# Reading an antibody interface on a Flavobacterium oxidoreductase

The target, from an SDR family NAD(P)-dependent oxidoreductase of Flavobacterium: MEKNTINTILITGGAGFIGSNLCEYFLSKGNKVVCLDNFATGHRHNLKDFIDHPNFLLIEGDIRNPADCEKAVQ

The starting antibody Fv: VH: EVQLVESGGGLVQPGGSLRLSCAASGFSLSYSQIHWVRQSPGKGLEWVARIRILNDIKRYADSVKGRFTISADTSKNTAYLQMNSLRAEDTAIYYCSRPDWTGSGLEVYWGQGTLVTVSS VL: DIQMTQSPILLSASVGDRVTITCRASQDVGYNLAWYQQRTNGSPRLLIYSANNLASGVPSRFSGSRSGTDFTLTISSLQPEDIADYYCQQRYSKLLTFGAGTKVEIK

Predicted starting complex, target first:
Amino acid sequence: MEKNTINTILITGGAGFIGSNLCEYFLSKGNKVVCLDNFATGHRHNLKDFIDHPNFLLIEGDIRNPADCEKAVQ
Amino acid sequence: EVQLVESGGGLVQPGGSLRLSCAASGFSLSYSQIHWVRQSPGKGLEWVARIRILNDIKRYADSVKGRFTISADTSKNTAYLQMNSLRAEDTAIYYCSRPDWTGSGLEVYWGQGTLVTVSS
Amino acid sequence: DIQMTQSPILLSASVGDRVTITCRASQDVGYNLAWYQQRTNGSPRLLIYSANNLASGVPSRFSGSRSGTDFTLTISSLQPEDIADYYCQQRYSKLLTFGAGTKVEIK
């Protein structure tokens, strides 16, 4: 099995249907995943299976808010 | 330079309490996850608790749940482990640890440890 | 709660030997497995993260691999400074359990 570079992955809208499946996929591969979601269309239940994953960071915020974006890229 | 320094260990009777401190320097706790890991004399590592400070998410090993409380004070850049209802099996060196995802991958920083002895 | 079964408990080998330490997770953890080294009277040191990624500053004689829920740490040519205790840790669940440890010594 080939070793690949492991990255921090930012997923905006990560609490949506598609976004949450992406979060789970990248987490299973050993990446750090940052989910930025304002929960306008996303749902907390979509995150339930990995919310406690040590490499998962949820930032409840809006991509239009510079402060939330700064948290996400930390 | 990133440093973690534990303090607050000592000798305590069963049923007693202690508060451990993990003083951080060289980075901000606000965006960090801090772990406590303990090691009984002559034994292996046991994960105890963690806190993700940004979200105030706290998790505990079953062996300490209900007795230990992890917390942080970002103004002092210090994490804490409040240990209540101490038992003999809690005797251990307690380490604090910080995983840090960088551009070159994961790094994990550790303190030097602080000894807690629970004995009558 | 995810149990990590680590073997062997004790490994005696000669300098230059290839040594292998294994961990089995009680359930799927993906690639979320780390290996640590701890020398006598020292704090733990990260060797391998995400199953097969070498941590910064760790000699290239160390490597990790995954096959399903089975994980392996390999030291390709044991050196005297590799005398230590070694631990795996799953980093998948909310509880980050360690294996029981492997003591590596020179025979």

Heavy-chain residues carry the prefix H:, light-chain residues L:, and target residues none; numbering is sequential along each chain. All structures and binding outcomes here are computed rather than measured.

The site centres on the target's Asp52–Asn55 loop. The heavy chain also meets the following strand, Phe56–Ile59, and helical Lys71. The light chain reaches Ile6 and the end of a helix at Leu27–Gly30. Each variant is compared with the parent sequence, meaning the best design so far.

## Variant 1

Q: With serine in place of L:Tyr49, threonine in place of both L:Asn52 and L:Asn53, and isoleucine in place of L:Tyr92, is weaker binding predicted?

A: Yes, weaker binding is predicted. The framework ring of L:Tyr49 rests on Ile6, which serine no longer reaches, and L:Thr53 only grazes Ile6 and leaves Lys3. L:Thr52 stays peripheral, while L:Ile92 still meets His53. Uncovering the hydrophobic Ile6 may cost more than new contacts with Glu2, Asn4 and Asn31 repay.

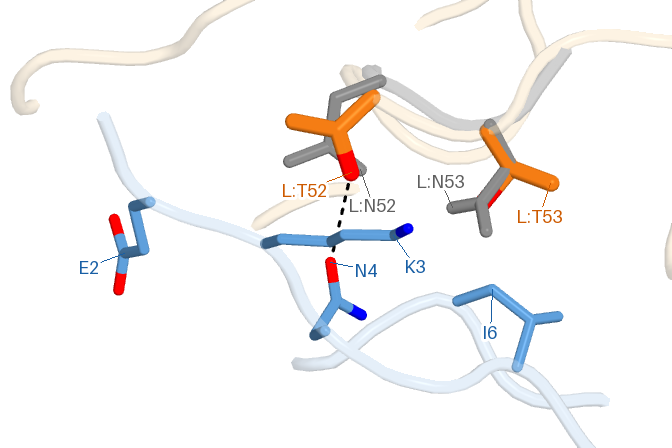
Threonine in place of L:Asn52 and L:Asn53 near Glu2, Lys3, Asn4 and Ile6, with old side chains gray, new ones orange and the target blue. Here and below, any dashes link polar atoms that lie close in one sampled model; the text follows the consensus of the predictions, so the two can differ.

## Variant 2

Q: Is it a gain or a loss to put lysine in place of H:Arg52, asparagine in place of H:Ser104, glutamine in place of L:Ala55 and tyrosine in place of L:Arg91?

A: A large predicted loss. No reliable complex emerges, so new contacts are unknown. Of the replaced residues, only H:Arg52 is well engaged, hydrogen-bonding to the Pro54 and Phe56 backbone, but that does not establish blame.

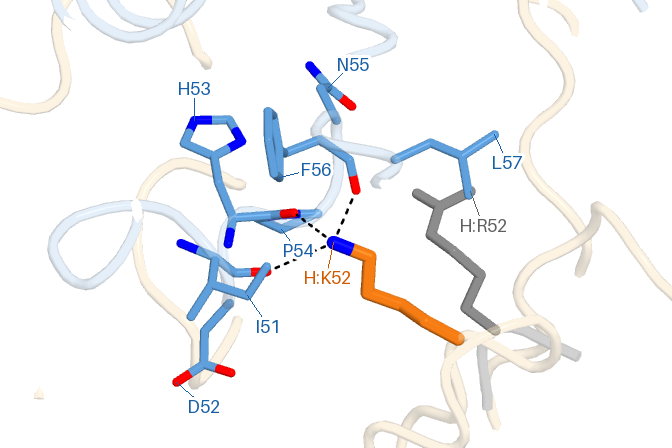
Lysine in place of H:Arg52 beside the Ile51–Leu57 stretch.

## Variant 3

Q: Would leucine in place of H:Arg50, phenylalanine in place of L:Tyr49, alanine in place of L:Leu54 and histidine in place of L:Arg91 outcompete the parent sequence?

A: No, this variant is predicted to lose. Its placement is uncertain. Leucine cannot repeat the hydrogen bond from H:Arg50 to the Asp52 backbone, though phenylalanine could in principle still cover Ile6. The other replaced residues hardly meet the target, and the cause stays open.

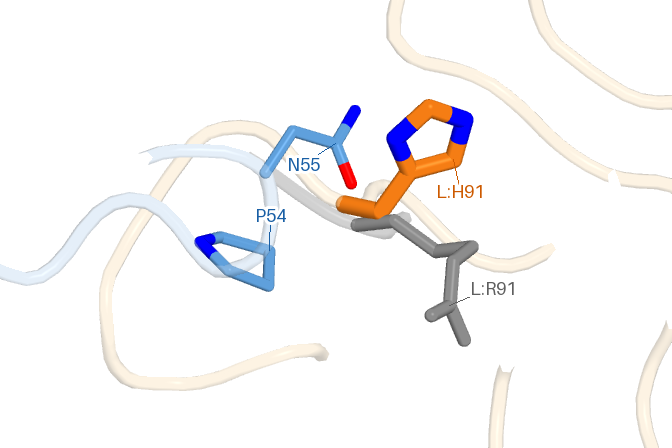
Histidine in place of L:Arg91 near Pro54 and Asn55.

## Variant 4

Q: Is predicted binding gained or reduced with phenylalanine in place of H:Tyr31, leucine in place of H:Gln33, threonine in place of H:Leu54 and isoleucine in place of L:Tyr31?

A: Greatly reduced, by prediction. The model finds no convincing arrangement. Leucine cannot donate H:Gln33's hydrogen bond to the Pro54 backbone. Also at stake are H:Leu54's contact with Leu57 and Ile59, and L:Tyr31's with Met1 and Lys29.

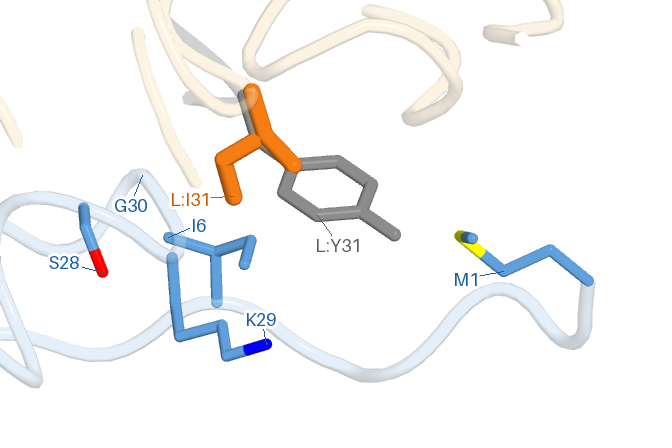
Isoleucine in place of L:Tyr31 near Met1, Ser28 and Lys29, overlaid on the parent's pose.

## Variant 5

Q: Could you check whether phenylalanine in place of H:Tyr31, glycine in place of both H:Arg50 and L:Asn53, and alanine in place of L:Ser50 are predicted to give the target a stronger partner?

A: No, a far weaker one is expected. There is no dependable structure to inspect. The glycines remove side chains lying against Pro54 and Ile6, and alanine lacks the hydroxyl of L:Ser50, a residue hydrogen-bonded to the Gly30 backbone. Stripping several patches at once may explain the result.

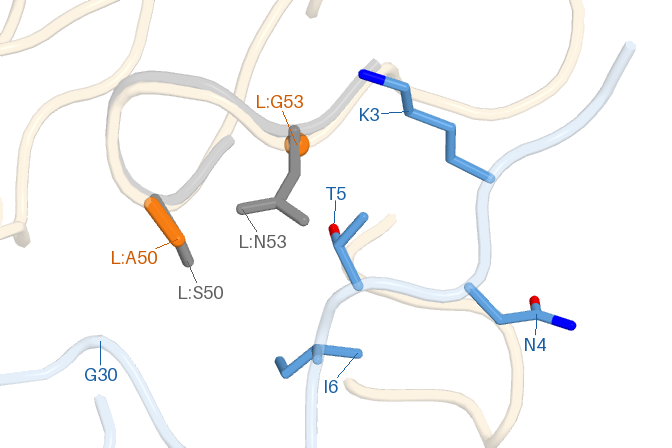
Alanine in place of L:Ser50 and glycine in place of L:Asn53 near Lys3, Ile6 and Gly30.

## Variant 6

Q: Do phenylalanine in place of both H:Tyr31 and L:Tyr92, leucine in place of H:Arg59 and tyrosine in place of L:Leu54 reduce modelled binding?

A: Yes, a reduction is predicted. H:Leu59 touches Asp52 but cannot keep the arginine's salt bridge, a likely cost. L:Phe92 loosens from His53, and H:Arg50 slips off Pro54. H:Phe31 preserves the contacts with Lys71 and Gln74, while L:Tyr54 settles against Lys3.

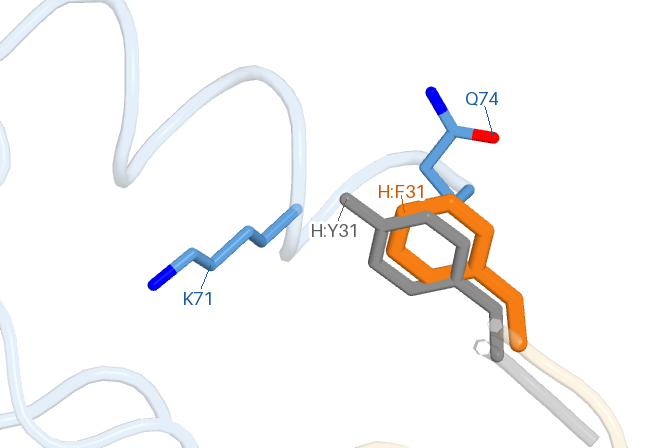
Phenylalanine in place of H:Tyr31 beside Lys71 and Gln74.

## Variant 7

Q: With arginine in place of H:Leu54, leucine in place of L:Tyr31, tyrosine in place of L:Arg91 and asparagine in place of L:Tyr92, is weaker binding expected?

A: Yes, much weaker binding is predicted. The complex cannot be modelled with confidence. Rings lying on Lys29 and His53 disappear, and arginine could bring positive charge near Lys71, but these remain untested suspects.

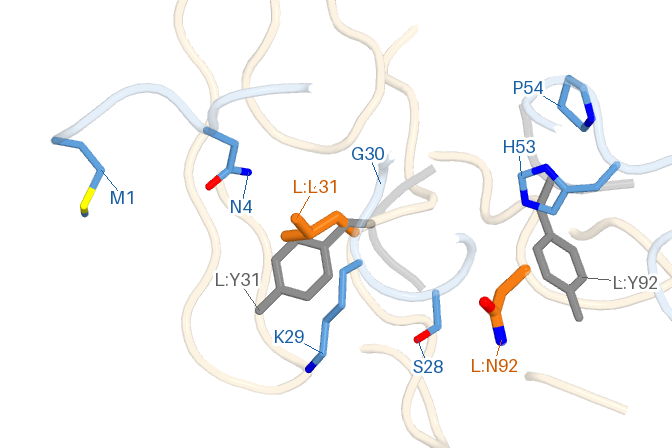
Leucine in place of L:Tyr31 and asparagine in place of L:Tyr92, with Ser28, Lys29, His53 and Pro54.

## Variant 8

Q: In your view, is glutamine in place of H:Arg52 a gain or a loss?

A: Seemingly a gain in predicted binding. This CDR-H2 residue keeps its hydrogen bond to the Phe56 backbone and its contact with Leu57, giving up the bond to Pro54. A shorter, neutral amide may serve this strand edge without the cost of burying a charge. The mutation joins the parent sequence.

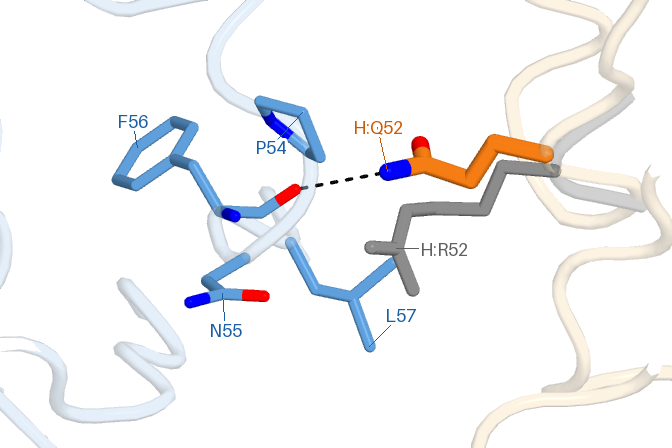
Glutamine in place of H:Arg52 beside Pro54, Phe56 and Leu57.

## Variant 9

Q: Would proline in place of H:Ile53, tyrosine in place of both L:Arg91 and L:Lys94, and asparagine in place of L:Tyr92 outcompete the parent sequence?

A: No, the prediction is that it would lose. L:Tyr91 presses against Asn55, whose hydrogen bond passes from L:Asn32 to H:Trp101, so the ring may disturb this polar spot. L:Asn92 only brushes His53, and L:Tyr94 stays on Asp52. H:Pro53 has no lasting contact but could strain its loop.

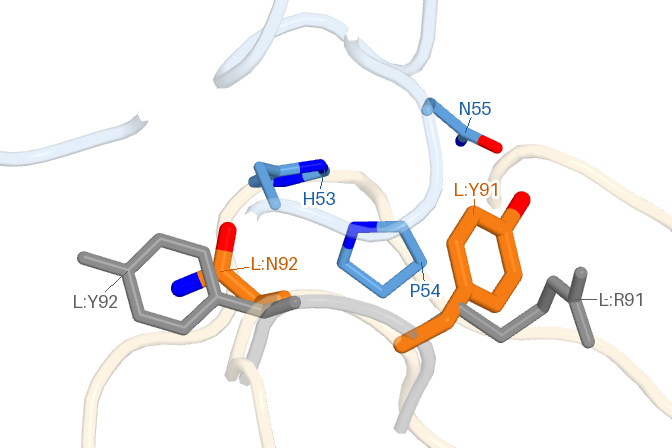
Tyrosine in place of L:Arg91 and asparagine in place of L:Tyr92 beside His53, Pro54 and Asn55.

## Variant 10

Q: Is predicted binding gained or reduced with tryptophan in place of H:Arg50, methionine in place of L:Arg91, asparagine in place of L:Tyr92 and alanine in place of L:Lys94?

A: Gained, according to the model. H:Trp50 trades a backbone hydrogen bond for packing against Asp52 alongside Pro54, and L:Met91 closes on Pro54, which the arginine merely skimmed. Nonpolar surfaces plausibly suit the proline ring.

L:Ala94 still touches Asp52, H:Arg59 draws against it, and H:Ile57 reaches both Ile51 and Asp52, although L:Asn92 loosens from His53. The credit belongs to the group, and all four mutations carry forward.

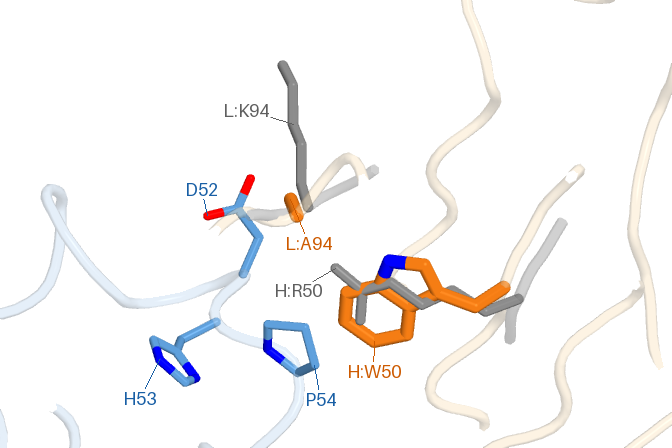
Tryptophan in place of H:Arg50 and alanine in place of L:Lys94 around Asp52, His53 and Pro54.

## Variant 11

Q: Could you check whether leucine in place of H:Gln33, glutamine in place of L:Asn32, isoleucine in place of L:Ser93 and tyrosine in place of L:Ala94 are expected to make a stronger partner?

A: No, a weaker one is predicted. H:Leu33 touches Pro54 without the backbone hydrogen bond. L:Gln32 keeps bonds to Leu27 and Asn55 and adds Asn31, while the His53 bond passes to L:Asn92. L:Ile93 stays marginal and L:Tyr94 meets Asp52. Meanwhile, L:Met91 and H:Ile57 lose their packing, suggesting that the added bulk unsettles the fit.

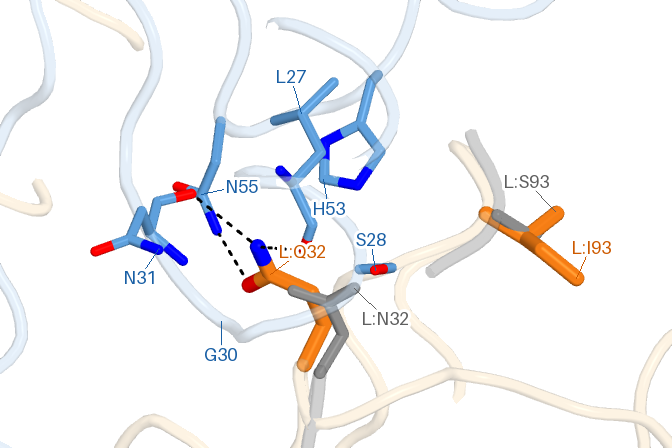
Glutamine in place of L:Asn32 and isoleucine in place of L:Ser93, with Leu27, Asn31, His53 and Asn55.

## Variant 12

Q: Does asparagine in place of L:Gly30 reduce modelled binding?

A: No, predicted binding holds about level. The new CDR-L1 side chain rests on Ser28, which glycine scarcely reaches. Elsewhere, packing on Leu58 and Ile59 appears while the Phe56 hydrogen bond and Ile51 contact fade, perhaps cancelling out. The parent sequence stays.

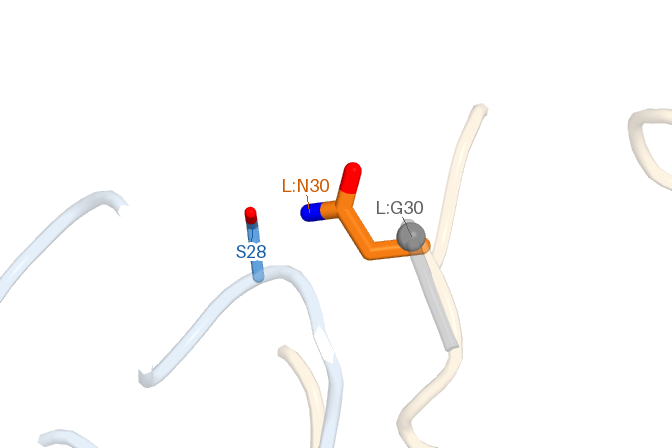
Asparagine in place of L:Gly30 beside Ser28.

## Variant 13

Q: With valine in place of H:Leu29, serine in place of H:Tyr31, glutamate in place of H:Leu54 and asparagine in place of L:Gly30, is weaker binding predicted?

A: No, better binding is predicted. H:Glu54 forms a salt bridge with Lys71, which H:Tyr31 previously only leaned on, and lies along Leu57 and Ile59. Glutamate seems apt here, with a nonpolar stem for the strand and a charged tip for the lysine.

H:Ser31 and H:Val29 make no lasting contact. H:Asn55 gains packing on Leu58, while H:Gln52 leaves Leu57 and H:Ile57 leaves Ile51. L:Asn30 meets Ser28 but made little difference alone, so the salt bridge is a likely, though unisolated, explanation. All four mutations are kept.

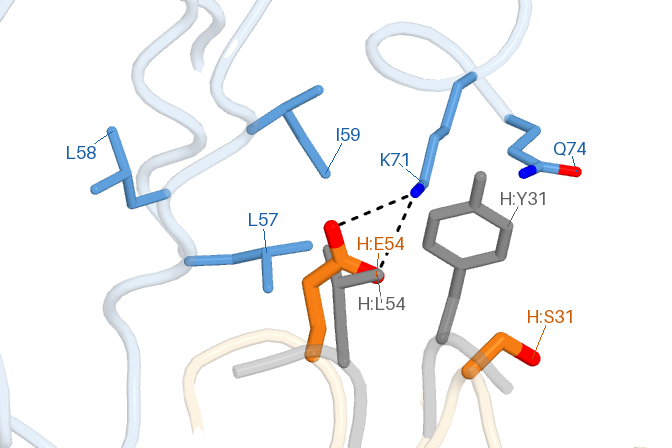
Glutamate in place of H:Leu54 and serine in place of H:Tyr31 near Leu57, Ile59 and Lys71.

## Variant 14

Q: Is it a gain or a loss to put phenylalanine in place of H:Arg59, aspartate in place of L:Asn30, glutamate in place of L:Asn32 and glycine in place of L:Tyr49?

A: A heavy loss, as computed. No trustworthy pose results. The mutations remove Asp52's charge partner and a ring covering Ile6. Glutamate also cannot donate hydrogen bonds as L:Asn32 does among Leu27, His53 and Asn55. Any of these could matter.

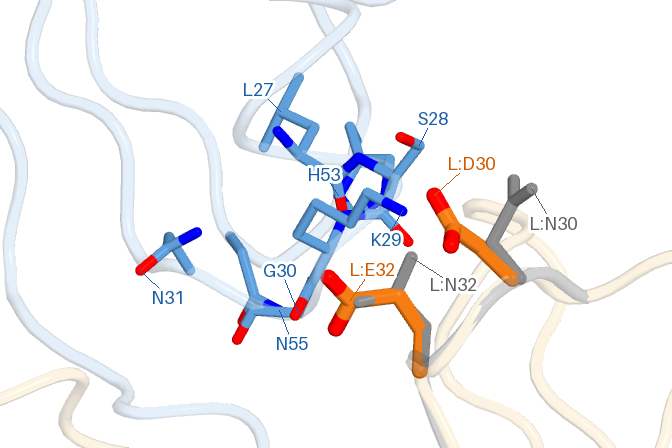
Glutamate in place of L:Asn32 and aspartate in place of L:Asn30 near Leu27, Ser28, His53 and Asn55, overlaid on the parent's pose.

## Variant 15

Q: Would tyrosine in place of H:Gln52, serine in place of L:Asn30, glutamine in place of L:Ser50 and leucine in place of L:Asn53 outcompete the parent sequence?

A: No, it is expected to lose by a wide margin. Its docking is unresolved. L:Ser50 sits close against Ile6 and Gly30, where glutamine may not fit, and tyrosine may be unable to reproduce H:Gln52's bond to Phe56.

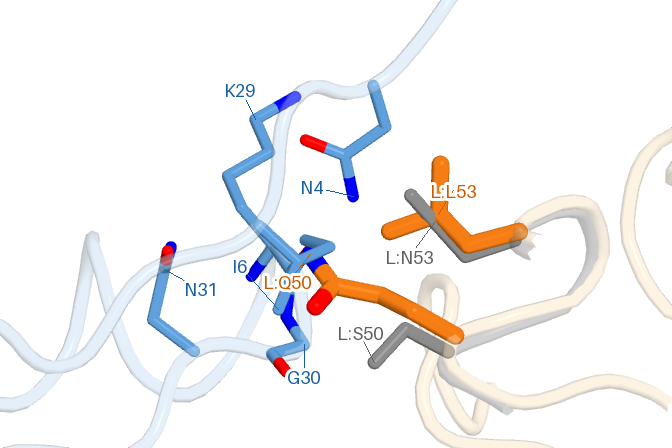
Glutamine in place of L:Ser50 and leucine in place of L:Asn53 near Ile6 and Gly30, overlaid on the parent's pose.

## Variant 16

Q: Is predicted binding gained or reduced with leucine in place of L:Ser50 and phenylalanine in place of each of H:Arg59, L:Asn53 and L:Ser93?

A: Sharply reduced, in the prediction. The model offers no firm placement. Neither Asp52's salt bridge nor a side-chain hydrogen bond to Gly30 is possible with these replacements, and the larger residues may crowd Ile6.

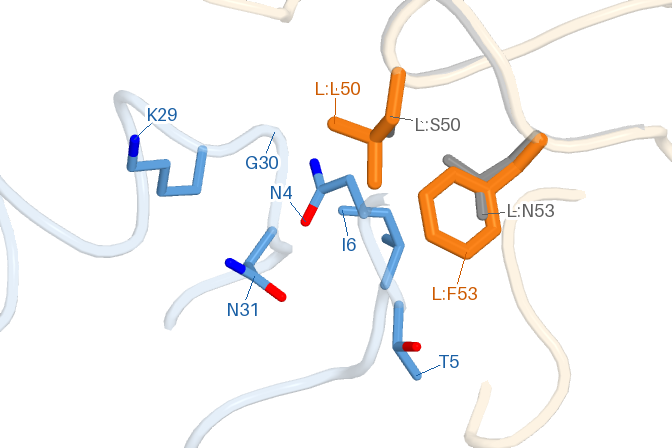
Leucine in place of L:Ser50 and phenylalanine in place of L:Asn53 near Ile6 and Gly30, overlaid on the parent's pose.

## Variant 17

Q: Could you check whether leucine in place of L:Asn52 is predicted to make a stronger partner?

A: No, a roughly equivalent one is predicted. Asparagine skims Glu2, and leucine likewise skims Glu2, Lys3 and Asn4. This polar rim seems to offer a hydrophobic side chain little to grip. The parent sequence stays.

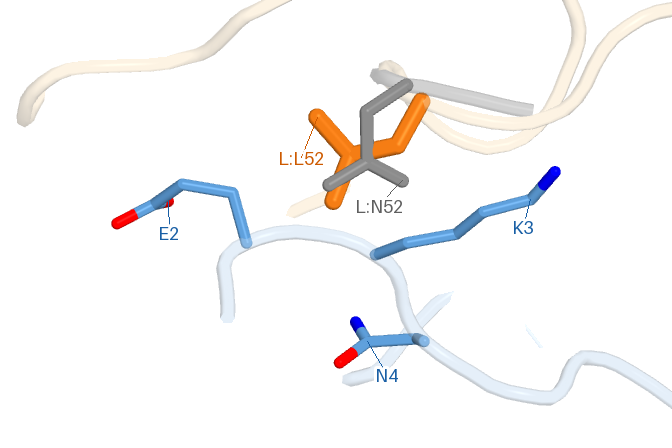
Leucine in place of L:Asn52 near Glu2, Lys3 and Asn4.

## What the target wants

The best design is variant 13, which includes the mutations of variants 8 and 10. It has a confidently modelled interface and is predicted to bind far better than the start.

Its sequence: VH: EVQLVESGGGLVQPGGSLRLSCAASGFSVSSSQIHWVRQSPGKGLEWVAWIQIENDIKRYADSVKGRFTISADTSKNTAYLQMNSLRAEDTAIYYCSRPDWTGSGLEVYWGQGTLVTVSS VL: DIQMTQSPILLSASVGDRVTITCRASQDVNYNLAWYQQRTNGSPRLLIYSANNLASGVPSRFSGSRSGTDFTLTISSLQPEDIADYYCQQMNSALLTFGAGTKVEIK

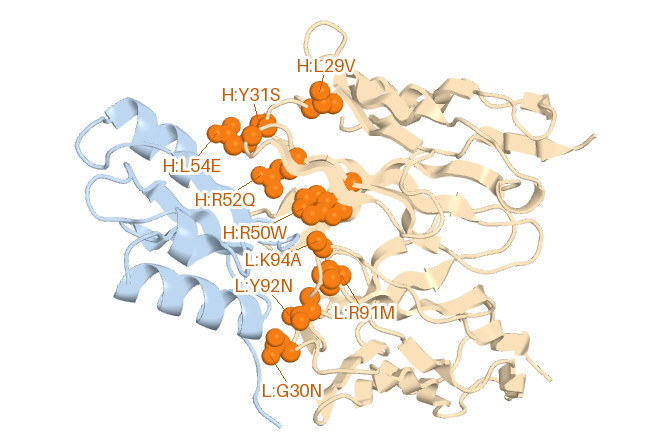
The final complex, with the target pale blue, the binder pale orange and side chains that differ from the start as orange spheres.

The predictions favor nonpolar packing around Pro54, from H:Trp50, L:Met91 and L:Leu96, with H:Arg59 pairing with Asp52 and a small L:Ala94 alongside. They favor neutral amides for the target's backbone: H:Gln33 at Pro54, H:Gln52 at Phe56, H:Asn55 at Leu58 and L:Asn32 at Leu27. An acidic H:Glu54 complements Lys71. Ile6 stays covered by L:Tyr49, H:Trp101, L:Asn53 and a compact L:Ser50 that also bonds to Gly30, while L:Tyr31 holds Ser28 and Lys29.

The predictions lean against removing Asp52's charge partner, uncovering Ile6, replacing L:Ser50 or L:Tyr31, and placing a ring at L:91. These warnings come from grouped mutations and are tentative. Of the mutations tested alone, only glutamine in place of H:Arg52 improves predicted binding; those at the rim, L:30 and L:52, change little.